# Side-chain replacements in a minibinder against FtsH

The target is the ATP-dependent metalloprotease FtsH from Calothrix sp. PCC 6303.

Target sequence: MQRLLTIIILLTLSGCIQKPVMPRETWEYGRFVQEVKNGKVEKVSLTSDRTTAIVKVKQDPDLKEVSLIQDPNLINILSQNEVDLSILPPSDR

Starting binder: SLDELSAAQRQFLAEAGDKIAREIRAEQGPHAPISSKQFKAAFRQERREHPEYNISLNLGAEFFMERQVPIVAAQQ

A model of the two together, with the target as the first chain:
Amino acid sequence: MQRLLTIIILLTLSGCIQKPVMPRETWEYGRFVQEVKNGKVEKVSLTSDRTTAIVKVKQDPDLKEVSLIQDPNLINILSQNEVDLSILPPSDR
Amino acid sequence: SLDELSAAQRQFLAEAGDKIAREIRAEQGPHAPISSKQFKAAFRQERREHPEYNISLNLGAEFFMERQVPIVAAQQ
């Protein structure tokens, strides 16, 4: 009586999960300032070179992107309107 | 406003800002961004310890954020 047993070893590993890239709505700078002054903006994250703001609007899950102009009053405007401000670290650093 | 701060107030804000940044980065990593809301939460204690400077949370956060804005340090 000869029996040949086949042993099957199954190894299952979870793969990497990549997050989808979502396009962002853009605002002109004037609209951005208007929305800040109207109390609609919750948080602003500035790029370290101050060219771009990523904007979180209250009760809106979608972030907005704003190309900034040179406005020396920007941080004062954000502070006066209770906006939570962050400066993002540089890319690749 | 920032223009009305005395030299003593500016010194205090600079030292408090450096202290708060060190504490937050020790907990969250050396590259962690520090939001104005996080700064104000920590700055409440500094204000309680040094009430003589009479600096609002908003003005202290504005000073801190202006110092965090990168100056083009690579220019000559």

All structures and binding changes described here were computed, and none was observed experimentally.

## Step 1: E62->R

Replacing E62 in the binder's third helix with arginine lowered predicted affinity. The glutamate had hydrogen-bonded to target N76 and rested against S79, whereas arginine only leaned on N76. Binder N58 also lost its hydrogen bond to target E82. A new salt bridge between binder E66 and target R50 apparently did not compensate, and the starting design remained the baseline.

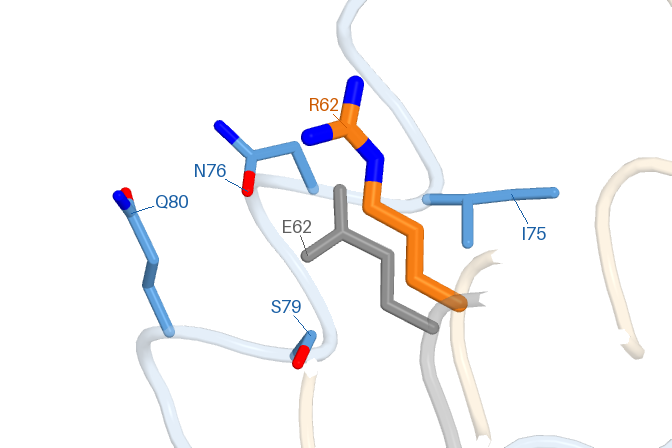
E62->R near target I75, N76 and S79, with the old side chain gray, the new one orange and target residues blue. These views use one predicted model apiece and draw its polar contacts as dashes; the text follows the consensus of the predictions, so the two can differ.

## Step 2: S35->E + K37->L

Predicted affinity was far lower with S35->E + K37->L, and the binder could not be placed reliably. Loop residue S35 and the backbone of K37, in helix 2, had both hydrogen-bonded to target D84. Glutamate would bring a like charge to that aspartate while leucine removed a favorable one, so electrostatics is a plausible cause.

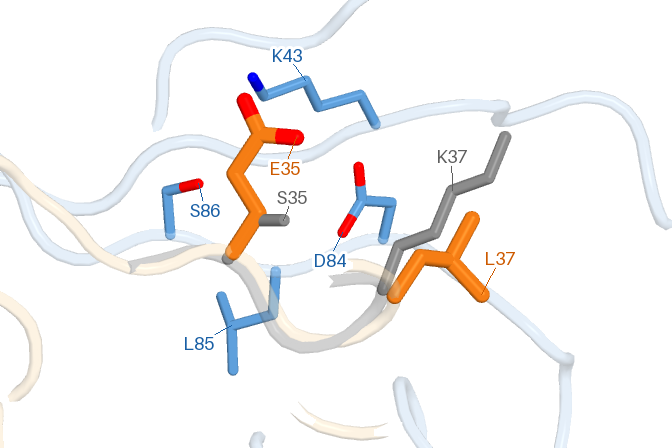
S35->E + K37->L laid onto the earlier pose, beside target D84, L85 and S86.

## Step 3: E66->K

E66->K, in helix 3, gave lower predicted affinity. Lysine lay against target I75 as glutamate had, but the backbone hydrogen bond from binder N58 to target S79 disappeared. A positive charge may be unwelcome so near target R50.

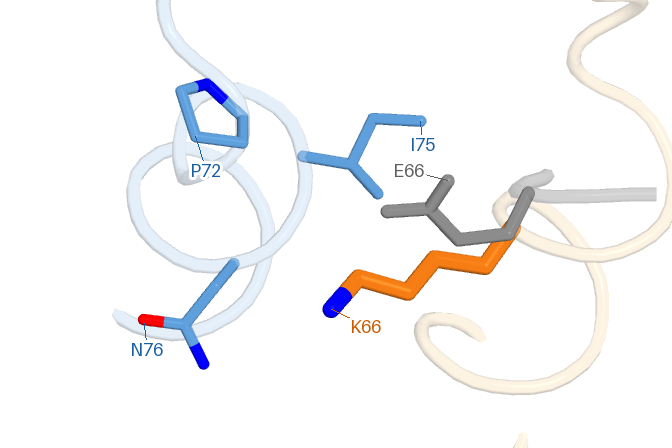
E66->K beside target P72, I75 and N76.

## Step 4: E62->Q + M65->V + V69->L

Together, these helix 3 replacements lowered predicted affinity. Valine kept the methionine's contacts with target I75 and L85 and added I87, while leucine reached beyond R50 to S48 and I87. Glutamine, however, lacked the hydrogen bond to target N76, and binder S36 and N58 lost side-chain bonds to D84 and E82, respectively. The polar losses may have outweighed the broader packing.

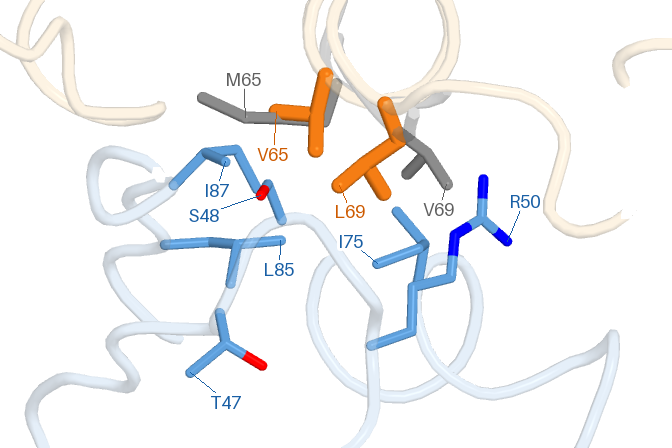
M65->V and V69->L among target S48, R50, I75, L85 and I87.

## Step 5: P33->Y + N58->Y + V69->Y

With tyrosines at 33, 58 and 69, predicted affinity was much lower and the binding geometry became uncertain. Loop residue P33 had grazed target I87, N58 had hydrogen-bonded to S79 and E82, and V69 had rested against R50. The rings may have been too bulky, though no single one could be blamed.

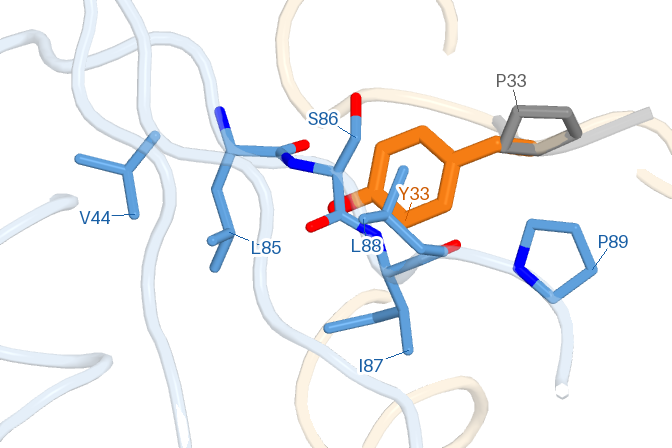
P33->Y laid onto the earlier pose, near target S86, I87, L88 and P89.

## Step 6: A8->D + E52->K

A8->D + E52->K left predicted affinity essentially unchanged, and the baseline stayed. Neither position, one in helix 1 and one in a loop, engaged the target consistently before or after. Binder N58 lost its hydrogen bond to target E82 here too, suggesting that this bond was dispensable.

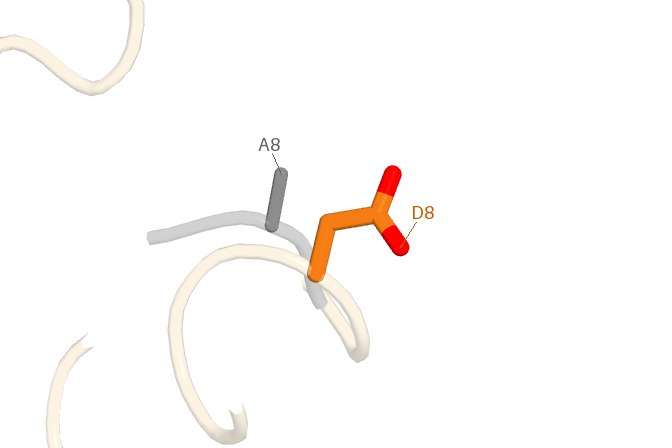
A8->D, with no target residue close enough to be drawn.

## Step 7: S35->T + K37->A

The pair S35->T + K37->A came out lower in predicted affinity. Threonine touched target S86 instead of hydrogen-bonding to D84, and alanine kept the backbone bond to D84 without lysine's packing. Binder S36 lost bonds to target V83 and D84, and binder K40 lost its salt bridge to E82. Despite gains along helix 3, including the E66 salt bridge to target R50, loosening this polar cluster seemed costly.

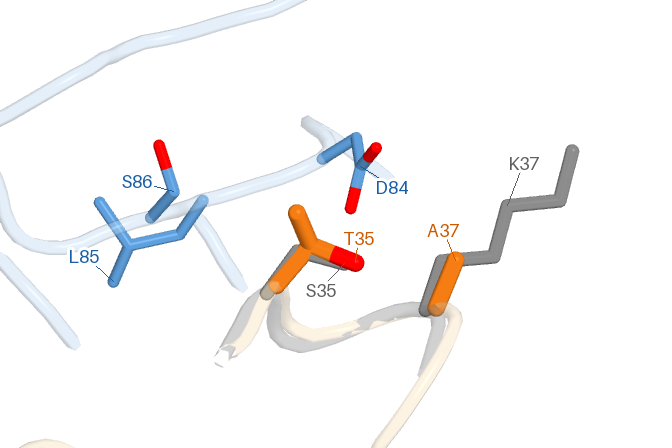
S35->T + K37->A beside target D84, L85 and S86, with the old binder laid onto the new pose.

## Step 8: E62->Y + P70->H

Predicted affinity was higher with E62->Y + P70->H, which became the baseline. Tyrosine gave up the hydrogen bond to target N76 but lay across I75 and N76. Histidine brushed target R50, where proline had made no lasting contact, and binder V72 gained target I87, although S36 and N58 lost bonds to D84 and S79.

Removing a proline from helix 3 may have let it settle better, but the two replacements were not separated. In this design, binder M65 lay along target L85, S86 and I87, and E66 formed a salt bridge with R50.

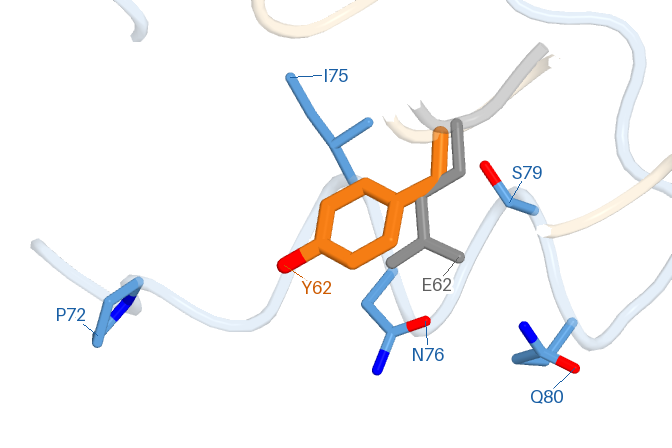
E62->Y beside target P72, I75, N76 and S79.

## Step 9: A61->E + M65->R

A61->E + M65->R sent predicted affinity far lower, leaving no trustworthy model of the complex. A61 had only skimmed target S79, while M65 had covered the L85 to I87 stretch of strand. Burying a charged arginine against that largely nonpolar surface was probably expensive, though the glutamate may have contributed.

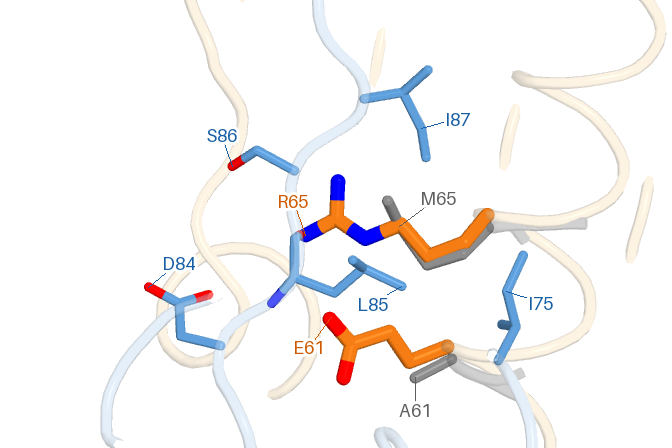
A61->E + M65->R laid onto the earlier pose, near target I75, L85, S86 and I87.

## Step 10: M65->W

Tryptophan at 65 made predicted affinity much lower, and again the binder's placement was doubtful. Since this replacement stood alone, hydrophobicity was evidently not enough. The rigid indole probably could not fit where flexible methionine had followed target L85, S86 and I87.

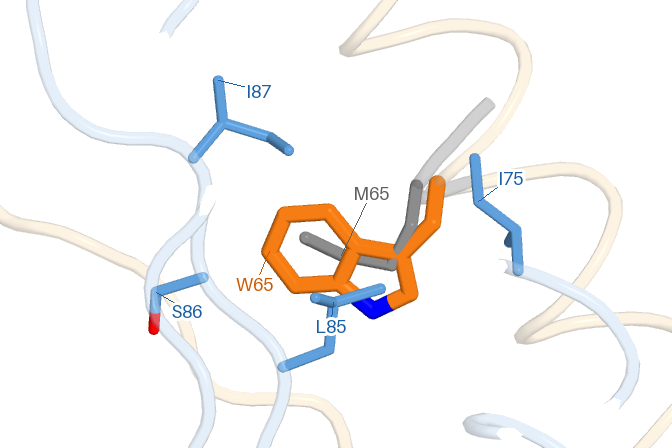
M65->W near target I75, L85, S86 and I87.

## Step 11: E66->L + A73->V + Q76->K

Predicted affinity dropped a long way with E66->L + A73->V + Q76->K. Leucine still touched target I75 but could not pair with R50. Valine lost alanine's faint contact with target S48, and the terminal lysine kept neither glutamine's hydrogen bond to S48 nor its contact with P90. Binder V72 also left target I87, so this whole end seemed to loosen.

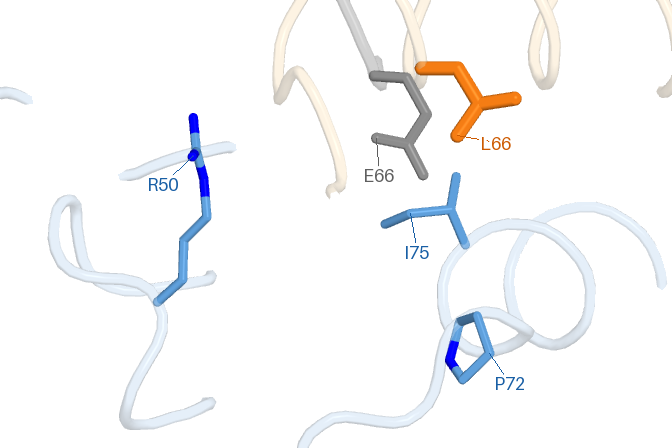
E66->L beside target R50, P72 and I75.

## Step 12: M65->L

M65->L yielded a far lower predicted affinity. Leucine retained contact with target L85 and I87 and lost only S86, which hardly explained so large a change. Methionine's longer, unbranched chain may simply have fitted the strand more closely.

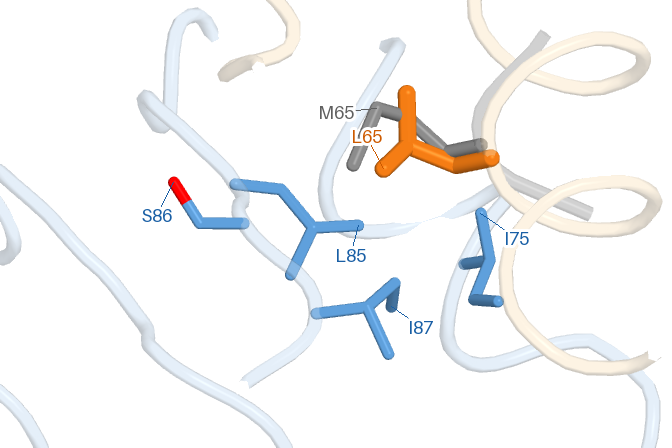
M65->L against target I75, L85, S86 and I87.

## Step 13: A73->Q + Q76->M

There was no appreciable change in predicted affinity with A73->Q + Q76->M, and neither was kept. Glutamine at 73 met target S48 more fully than alanine had. Methionine stayed against P90 but dropped the hydrogen bond to S48, and binder V72 lost target I87. The gains and losses may have cancelled.

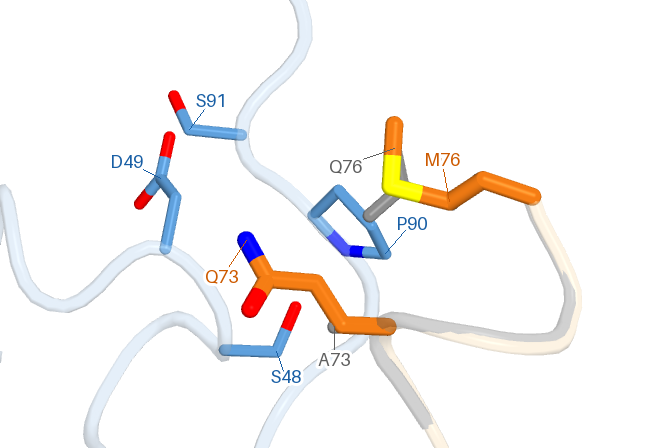
A73->Q + Q76->M near target S48, D49 and P90.

## Step 14: A73->E

Glutamate at 73, near the end of helix 3, lowered predicted affinity. Like alanine, it only grazed target S48, so the contacts offered no explanation. Repulsion from neighboring target D49 would fit with the tolerance of neutral glutamine in the preceding pair.

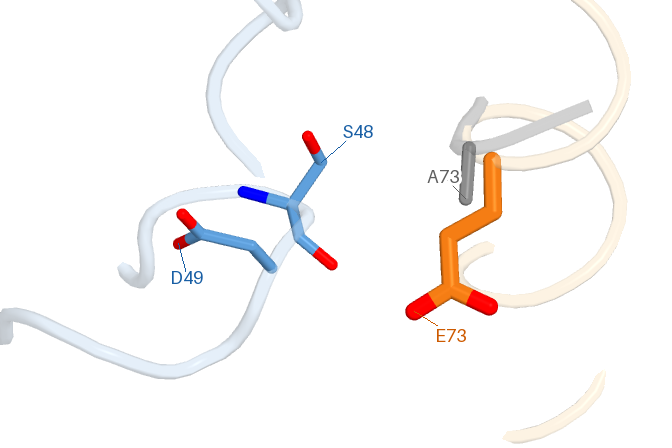
A73->E beside target S48 and D49.

## Step 15: E66->S

Predicted affinity was lower for E66->S. The short serine lost the salt bridge to target R50 and scarcely reached I75. Taken with the lysine result, this suggested that glutamate offered both the charge and the length this site favored.

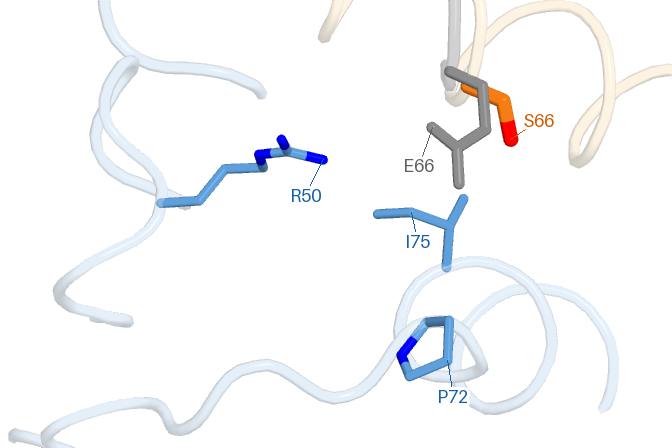
E66->S near target R50, P72 and I75.

## Step 16: A61->G + Y62->E + M65->R

This combination had a much lower predicted affinity and no dependable binding arrangement. It removed A61's light touch on target S79, Y62's cover over I75 and N76, and M65's fit along the strand. Arginine at 65, shared with step 9, was the likeliest cause, although glycine could also have destabilized the helix.

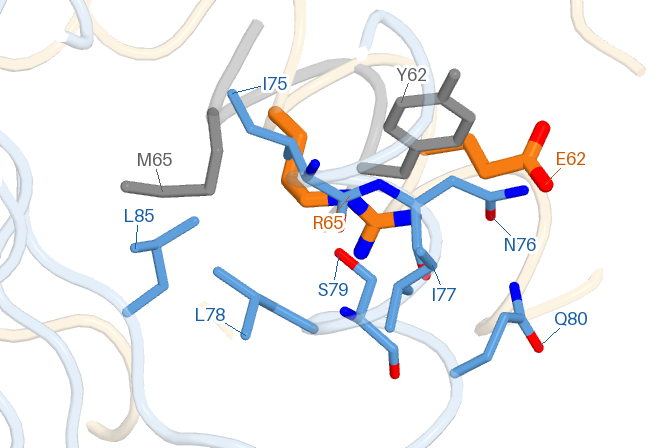
Y62->E and M65->R laid onto the earlier pose, near target I75, N76, S79 and L85.

## Step 17: A14->V

A14->V raised predicted affinity and joined the baseline. Neither alanine nor valine at this helix 1 position made persistent contact with the target, so the interface did not explain the gain. An effect on the binder's own packing was possible.

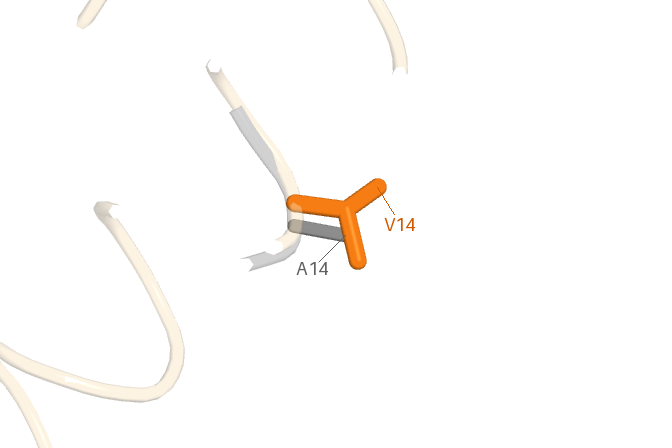
A14->V, with no target residue near enough to be shown.

## Step 18: P33->I + K37->R + Y62->E

Predicted affinity was higher with P33->I + K37->R + Y62->E, and all three were carried forward. Arginine preserved lysine's contacts with target D84 and added a salt bridge. Isoleucine lightly touched target S86, I87 and L88, where proline had grazed only I87. The restored glutamate gave up I75 but recovered the hydrogen bond to N76.

Binder N58 regained its backbone bond to target S79, Q68 reached I87 and V69 reached S48, while V69 left I75 and V72 left P90. The polar gains offered a plausible explanation, but no replacement could take sole credit.

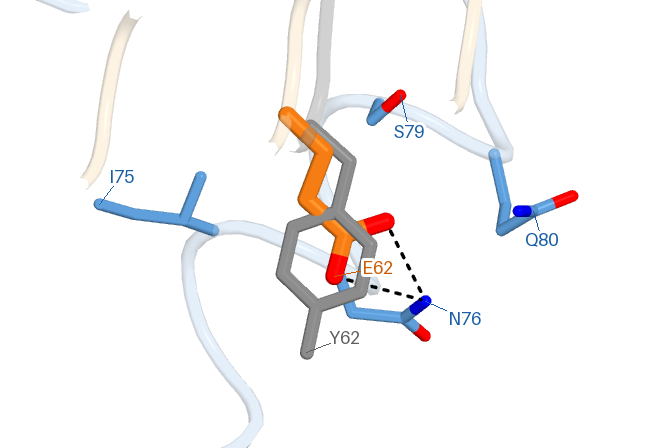
Y62->E beside target I75, N76 and S79.

## Step 19: E62->Q + E66->Q + A73->G

E62->Q + E66->Q + A73->G left predicted affinity far lower than the baseline's. Neutralizing the glutamates removed the hydrogen bond to target N76 and the salt bridge to R50, and glycine no longer reached S48. Binder Q68 and V72 lost target I87 and V69 lost S48, with only a new contact between binder I33 and target P89 in return. Helix 3 appeared less firmly seated.

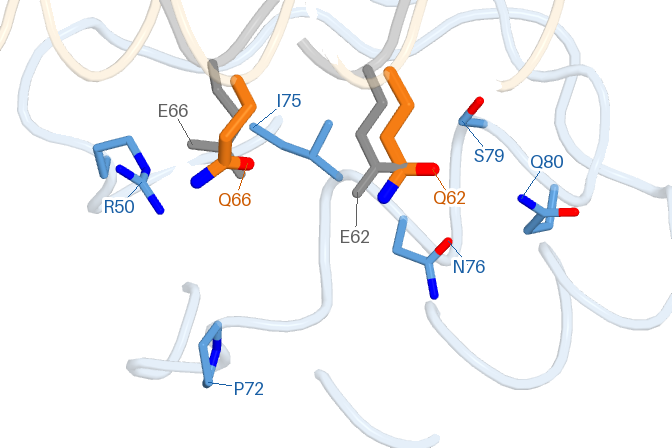
E62->Q and E66->Q near target R50, I75, N76 and S79.

## What the predictions favor against FtsH

The best design came from step 18. It differed from the start by A14->V + P33->I + K37->R + P70->H, with a far higher predicted affinity and a confidently modelled interface.

Final binder: SLDELSAAQRQFLVEAGDKIAREIRAEQGPHAIISSRQFKAAFRQERREHPEYNISLNLGAEFFMERQVHIVAAQQ

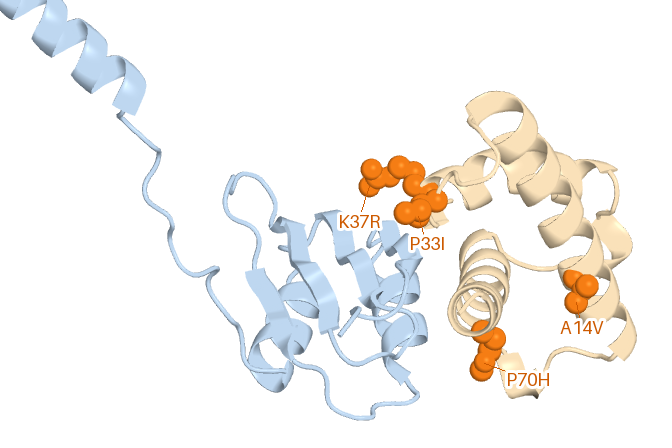
The final complex, with the target pale blue, the binder pale orange and side chains that differ from the start as orange spheres.

At the target's acidic E82 and D84, the predictions favor hydrogen-bond donors and positive charge. Binder S35 and R37 engaged D84, K40 paired with E82, and S36 bonded to the backbone of V83 and L85. Variants that changed S35 and removed the charge at 37 fared worse.

Along target L85 to I87, they favor a slender, flexible, nonpolar side chain, namely methionine at binder position 65, with Q68, V69 and V72 also covering I87. Leucine and tryptophan each sharply lowered predicted affinity at 65, as did both combinations containing arginine there.

Binder position 66 is best served by glutamate, which reached both target R50 and I75. Position 62 appears more permissive: glutamate bonded to target N76 and tyrosine featured in an improved design, but arginine was unfavorable. Beyond keeping these contacts, the predictions favor avoiding an acid at binder 73, near target D49. They also favor retaining V14, I33 and H70, although only the valine's benefit was isolated.